# Mutating a nanobody against a response regulatory domain protein

Target, a response regulatory domain-containing protein from unclassified Acidobacteriota: MEPRPTLLVAEPEPLQALSVRKLVLETGKFNVLTAHSTREGVDIFHLFPNITAAILVGESEIDCDKVASAIKGATDKAPVIYLHASIGGRCTRADHDLSSHEPEALLELVRSLFGDPRQIESPSKCA

Starting nanobody (VHH): QVQLQQSGGGLVQAGGSLRLSCAASGRTSDIKVMGWFRQAPGKEREFVGGIELSDGSTTYADSVRGRFTISRDDAKATVYLQMNSLKPEDTAVYYCATLLLIGNTVTLSDLLIWGQGTQVTVSS

The site combined a target strand, N31 to T34, with a helix running through R39 to L47. The nanobody's V33, F37, A97 and L99 covered a hydrophobic patch formed by target L33, I44 and L47. Its framework supplied salt bridges, from E44 to target R39 and K66 and from R45 to target D43, while D110 in CDR3 hydrogen bonded to the strand.

All structures and binding effects here were computed, and none was tested by experiment. Numbering is sequential rather than by an antibody scheme, and residues belong to the nanobody unless assigned to the target. Each mutant was built on the running best, initially the starting design.

1. With V to I at position 33 and G to V at position 35, the nanobody was predicted to bind far more weakly. In CDR1, V33 had rested against target L47 and G35 had just grazed it. The mutant could not be placed reliably, perhaps because the added bulk crowded that leucine. Both mutations were dropped.

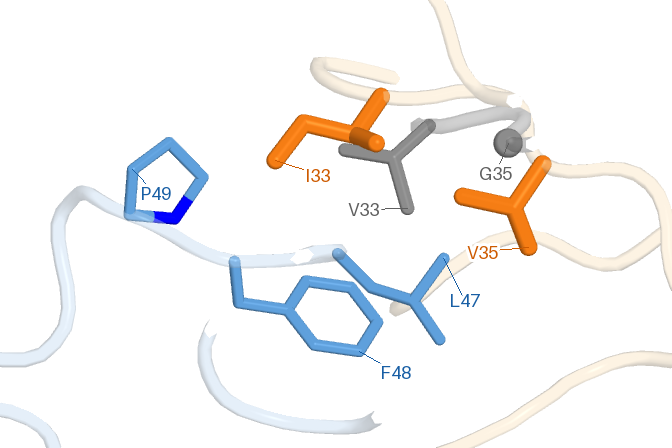
V to I at position 33 and G to V at position 35 near target L47, F48 and P49, with old side chains gray, new ones orange and target residues blue. Throughout, dashed lines are the polar contacts of just the one model drawn; only those that persist from model to model count as bonds in the text.

2. Changing A to F at position 97 and L to V at position 99 gave a mutant far inferior by the score. These CDR3 residues had covered the hydrophobic patch, A97 at target L47 and L99 at target L33 and I44. No dependable binding mode emerged, suggesting that shape mattered as well as hydrophobicity.

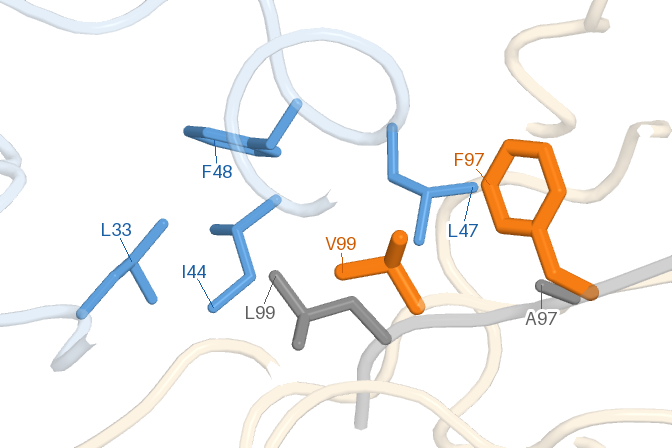
A to F at position 97 and L to V at position 99, overlaid on the earlier pose near target L33, I44 and L47.

3. The mutant with T to I at position 107 and D to N at position 110 was predicted to bind more tightly. Position 107 only brushed target E26 either way. N110 kept the aspartate's contact with target L33 and its bond to the target T34 backbone, and added a hydrogen bond to that threonine's side chain. An amide can donate as well as accept, which may have outweighed the loss of L108's backbone bond to target E26. This became the running best.

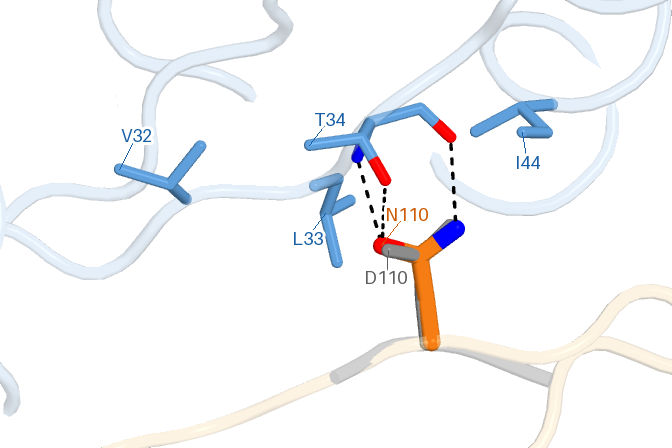
D to N at position 110, beside target L33 and T34.

4. Pairing G to I at position 35 with N to G at position 110 made predicted binding far weaker. The model found no convincing placement. Glycine removed the side chain that had engaged target L33 and T34, while isoleucine added bulk near target L47, and either could have been responsible.

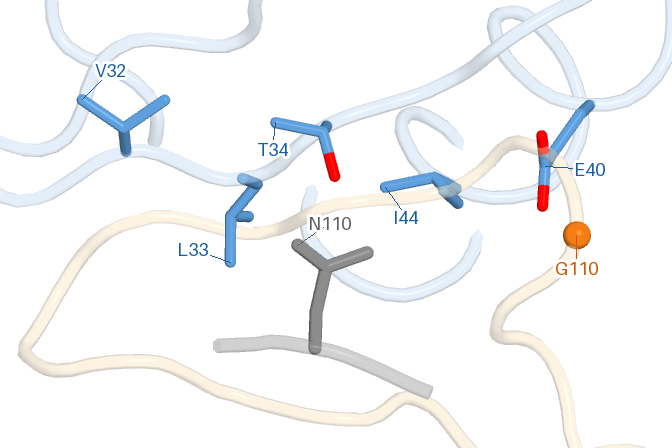
N to G at position 110, overlaid on the earlier pose near target L33 and T34.

5. Three mutations, G to A at position 35, L to H at position 101 and L to R at position 108, were together far inferior by the score. L101 had lightly touched target L33 and F48, and L108 had contacted target K22 and N31. With the new pose uncertain, the cause was unclear, though even a methyl group at position 35 may have been too much.

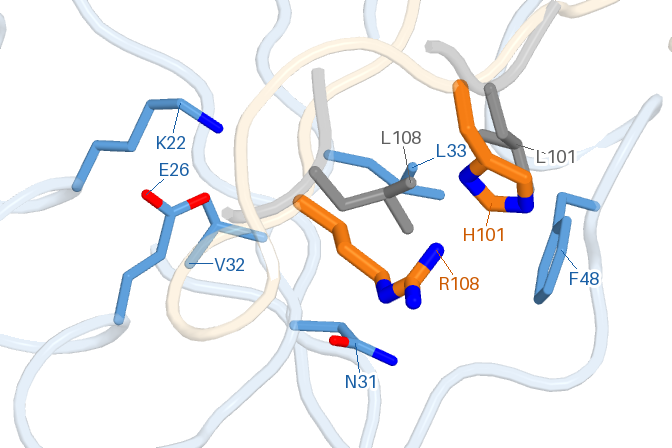
L to H at position 101 and L to R at position 108, overlaid on the earlier pose near target K22, N31, L33 and F48.

6. Changing K to I at position 32 and G to S at position 103 gave tighter predicted binding. K32 had lacked a steady partner, whereas I32 lay against target F48, plausibly extending the hydrophobic interface. Position 103 made no lasting contact in either form. Although E44's packing against target R39 and a T105 backbone bond to target R4 were lost, both mutations were carried forward.

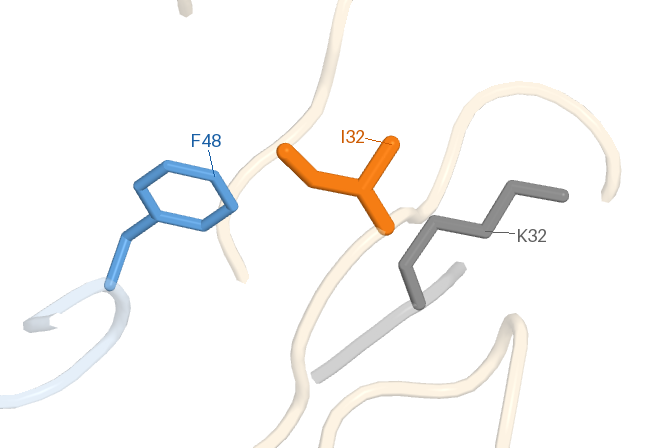
K to I at position 32, beside target F48.

7. The combination of L to W at position 53, I to G at position 107 and L to R at position 108 was superior by the score. R108 kept the backbone bond to target K22 and gained a hydrogen bond to target N31, despite lying near the target's positively charged R4. Position 53 in CDR2 had no steady contact, G107 gave up a contact that I107 had by then made with target A17, and framework F47 gained one with target L47. The new contacts may have helped, but no mutation was isolated. All three entered the running best.

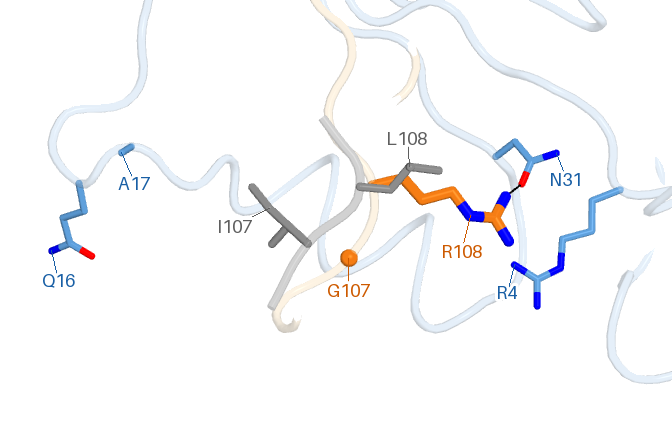
I to G at position 107 and L to R at position 108, with target R4, A17 and N31.

8. With G to W at position 35, R to Q at position 108 and N to L at position 110, the mutant was expected to bind far more weakly. It had no reliable pose. Tryptophan probably could not fit beside target L47, and a leucine side chain could not reproduce the asparagine's hydrogen bonds to target T34.

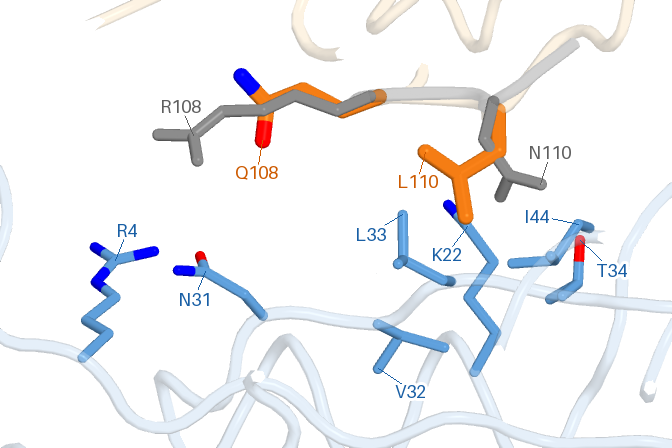
R to Q at position 108 and N to L at position 110, overlaid on the earlier pose near target N31, L33 and T34.

9. Mutating S to T at position 109 and N to Y at position 110 left the design far inferior by the score. Neither residue at 109 engaged the target steadily. Y110 leaned on target V32 and L33 without bonding to target T34, and L99 shifted from target I44 to F48. Aromatic packing seemed a poor trade for those hydrogen bonds.

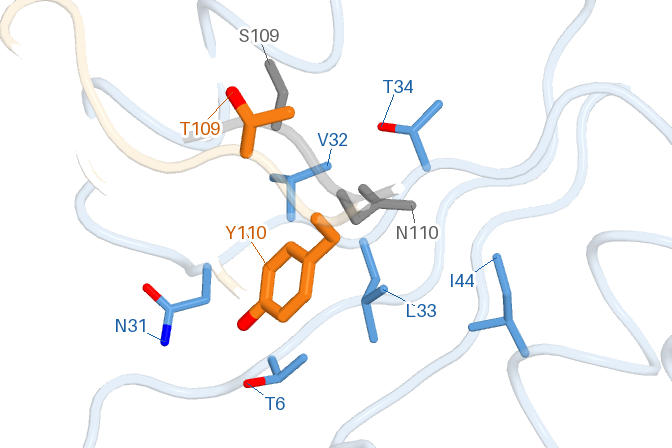
S to T at position 109 and N to Y at position 110, near target V32, L33 and T34.

10. When S to F at position 29 accompanied N to Y at position 110, predicted binding was much weaker. Position 29 had no steady partner before or after. Y110 met target N31 and L33 but again lost the bonds to target T34, while L99 left target I44 and R108 lost its backbone bond to target K22. Similar results with different companions pointed to the tyrosine.

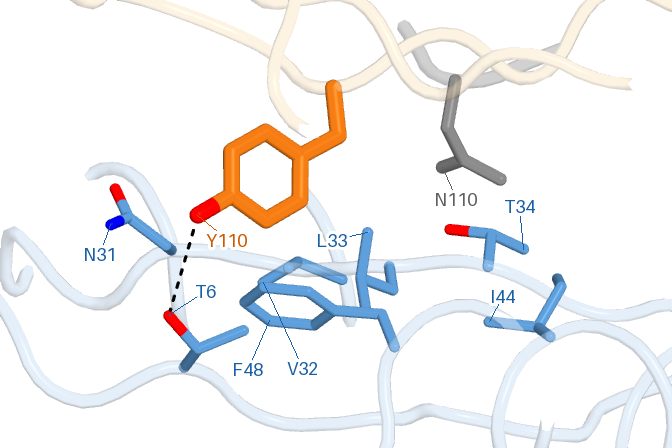
N to Y at position 110, near target N31, L33 and T34.

11. The mutant carrying V to K at position 33 and R to K at position 108 was about level by the score. K33 lay along target L47 and F48 and hydrogen bonded to that leucine's backbone, and L99 also reached target F48. However, K108 lacked the bond to target N31, and F47 lost contact with target L47. Gains and losses may have cancelled, and mutant 7 remained the running best.

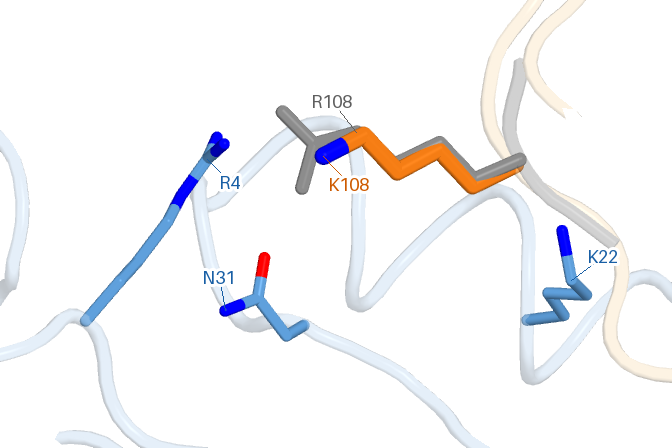
R to K at position 108, with target R4, K22 and N31.

12. Changing M to V at position 34 and L to F at position 99 was predicted to weaken binding greatly. Position 34 only skimmed target L47 in both designs. F99 reached target L33 as well as I44, but F47 came away from target L47. The rigid ring may have disturbed the surrounding fit.

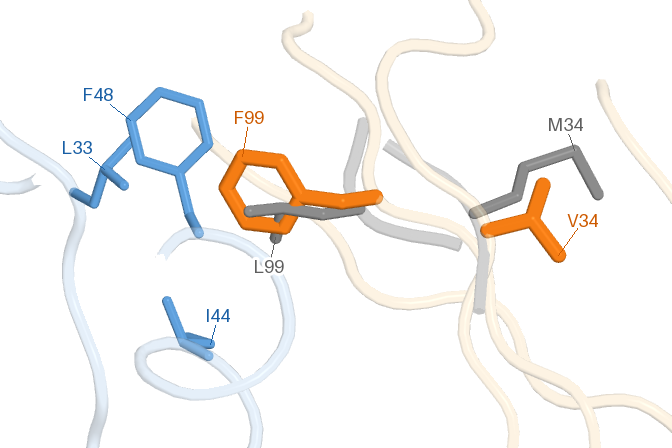
M to V at position 34 and L to F at position 99, with target L33, I44 and F48.

13. Combining L to F at position 99 with N to F at position 110 proved far inferior by the score. F99 again touched target L33 and I44, and F110 spread across target N31, V32 and L33. The hydrogen bonds to target T34 disappeared, and broader hydrophobic contact apparently did not compensate.

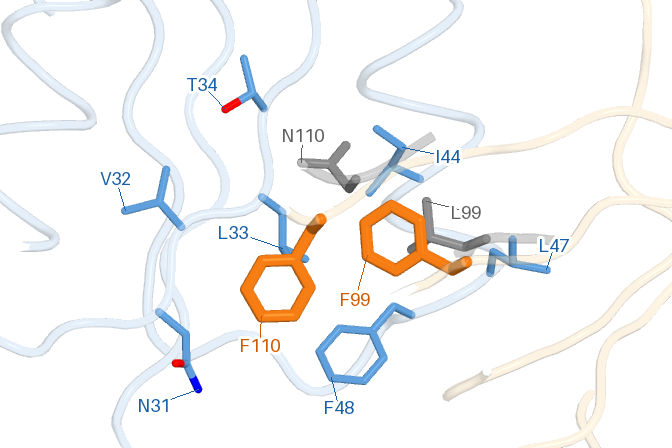
L to F at position 99 and N to F at position 110, near target N31 to T34 and I44.

14. With N to Q at position 110 and L to V at position 112, the nanobody was predicted to bind much more weakly. Q110 preserved the hydrogen bonds to target T34, so their loss was not the explanation. L112 had hovered at target E40, D43, I44 and L47, whereas V112 settled on target I44. Meanwhile L99 lost target I44 and F47 lost target L47, suggesting that the longer amide or the valine had unsettled the hydrophobic core of the interface.

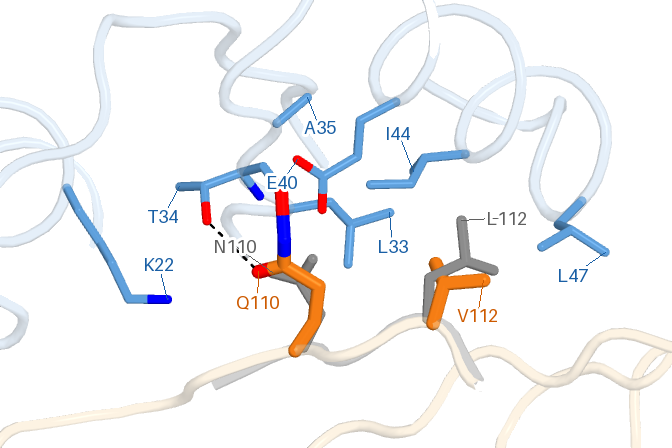
N to Q at position 110 and L to V at position 112, near target T34, E40 and I44.

15. The pair E to W at position 52 and L to N at position 112 was far inferior by the score. Glancing contacts became firmer ones, W52 with target F48 and N112 with target I44, and L99 also gained target F48. These contacts did not explain the result, though placing a polar amide against isoleucine may have been costly.

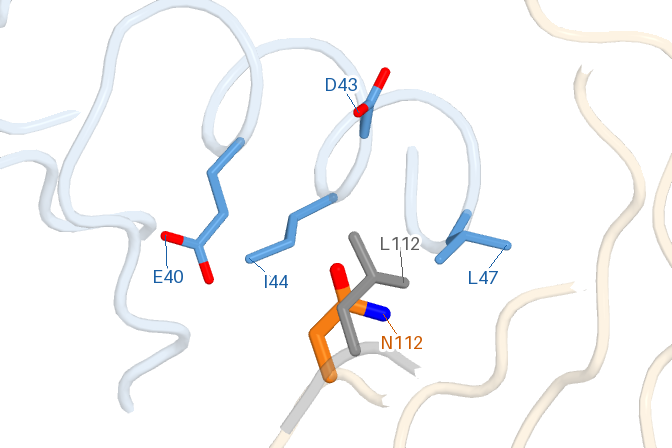
L to N at position 112, with target E40, D43, I44 and L47.

16. Mutating L to K at position 99 and R to Q at position 108 produced far weaker predicted binding. No trustworthy complex was modelled. Lysine brought a charge to the spot where leucine had met target I44, a likely penalty, and replacing R108 put its bond to target N31 at risk.

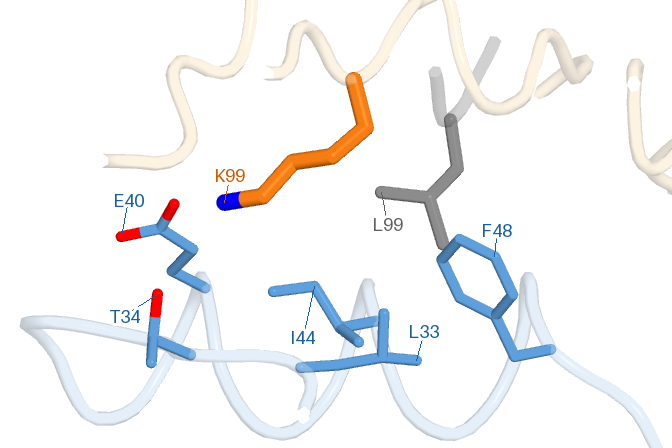
L to K at position 99, near target L33, I44 and F48.

17. The mutant with R to Y at position 108 and N to T at position 110 was inferior by the score. Y108 rested on target N31 but lost the hydrogen bonds to target K22 and N31. T110 kept contact with target L33 and the bond to the target T34 backbone, losing the one to its side chain. This partial mimicry by a small polar residue may explain why the drop was milder than for other replacements of N110.

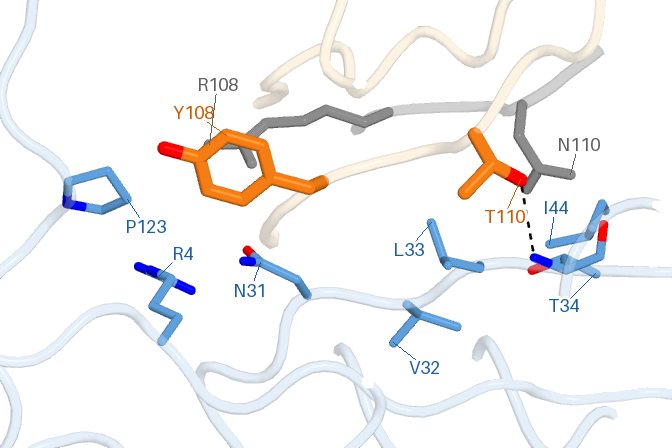
R to Y at position 108 and N to T at position 110, near target N31, L33 and T34.

18. Changing L to Y at position 99 and N to L at position 110 gave a mutant predicted to bind far more weakly. Its placement was uncertain. A bulky ring replaced the leucine at target I44, and a nonpolar side chain replaced the amide at target T34, so both contacts may have suffered.

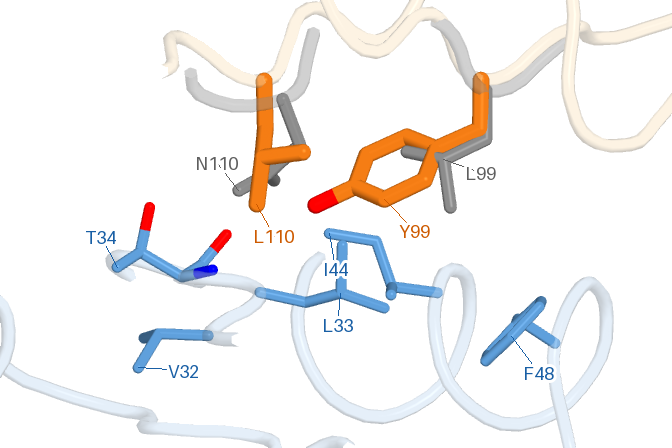
L to Y at position 99 and N to L at position 110, overlaid on the earlier pose near target L33, T34 and I44.

The best design overall was mutant 7: QVQLQQSGGGLVQAGGSLRLSCAASGRTSDIIVMGWFRQAPGKEREFVGGIEWSDGSTTYADSVRGRFTISRDDAKATVYLQMNSLKPEDTAVYYCATLLLISNTVGRSNLLIWGQGTQVTVSS

It differed from the start by I32, W53, S103, G107, R108 and N110. Its interface was modelled with confidence, and it was predicted to bind far more tightly than the starting nanobody.

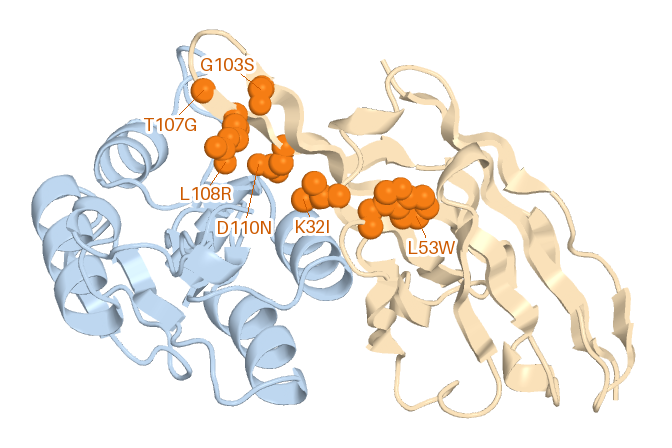
The final complex, with the target pale blue, the nanobody pale orange and side chains that differ from the start shown as orange spheres.

Along the target's strand, the predictions favored precisely sized polar groups. Asparagine was preferred at position 110, where it lay against target L33 and bonded to both backbone and side chain of target T34. Arginine at 108 bonded to target K22 and N31, although a mutant with lysine there scored similarly. Over the hydrophobic patch, the favored residues were leucine at 99 against target I44, and V33, F37 and F47 around target L47. Isoleucine at 32 may have helped, but its contact with target F48 was not among the final model's main ones. The framework's charged E44 and R45, paired with target R39, K66 and D43, and its aromatic F37, F47 and W114 were never varied, so their roles were inferred from contacts alone.

The predictions disfavored every mutant that replaced G35, L99, N110 or L112, though each of those mutations came with others. The pattern argued for leaving glycine at 35, keeping leucine at 99 and 112, and avoiding rings or hydrophobic side chains where a short amide could hydrogen bond to the target's strand.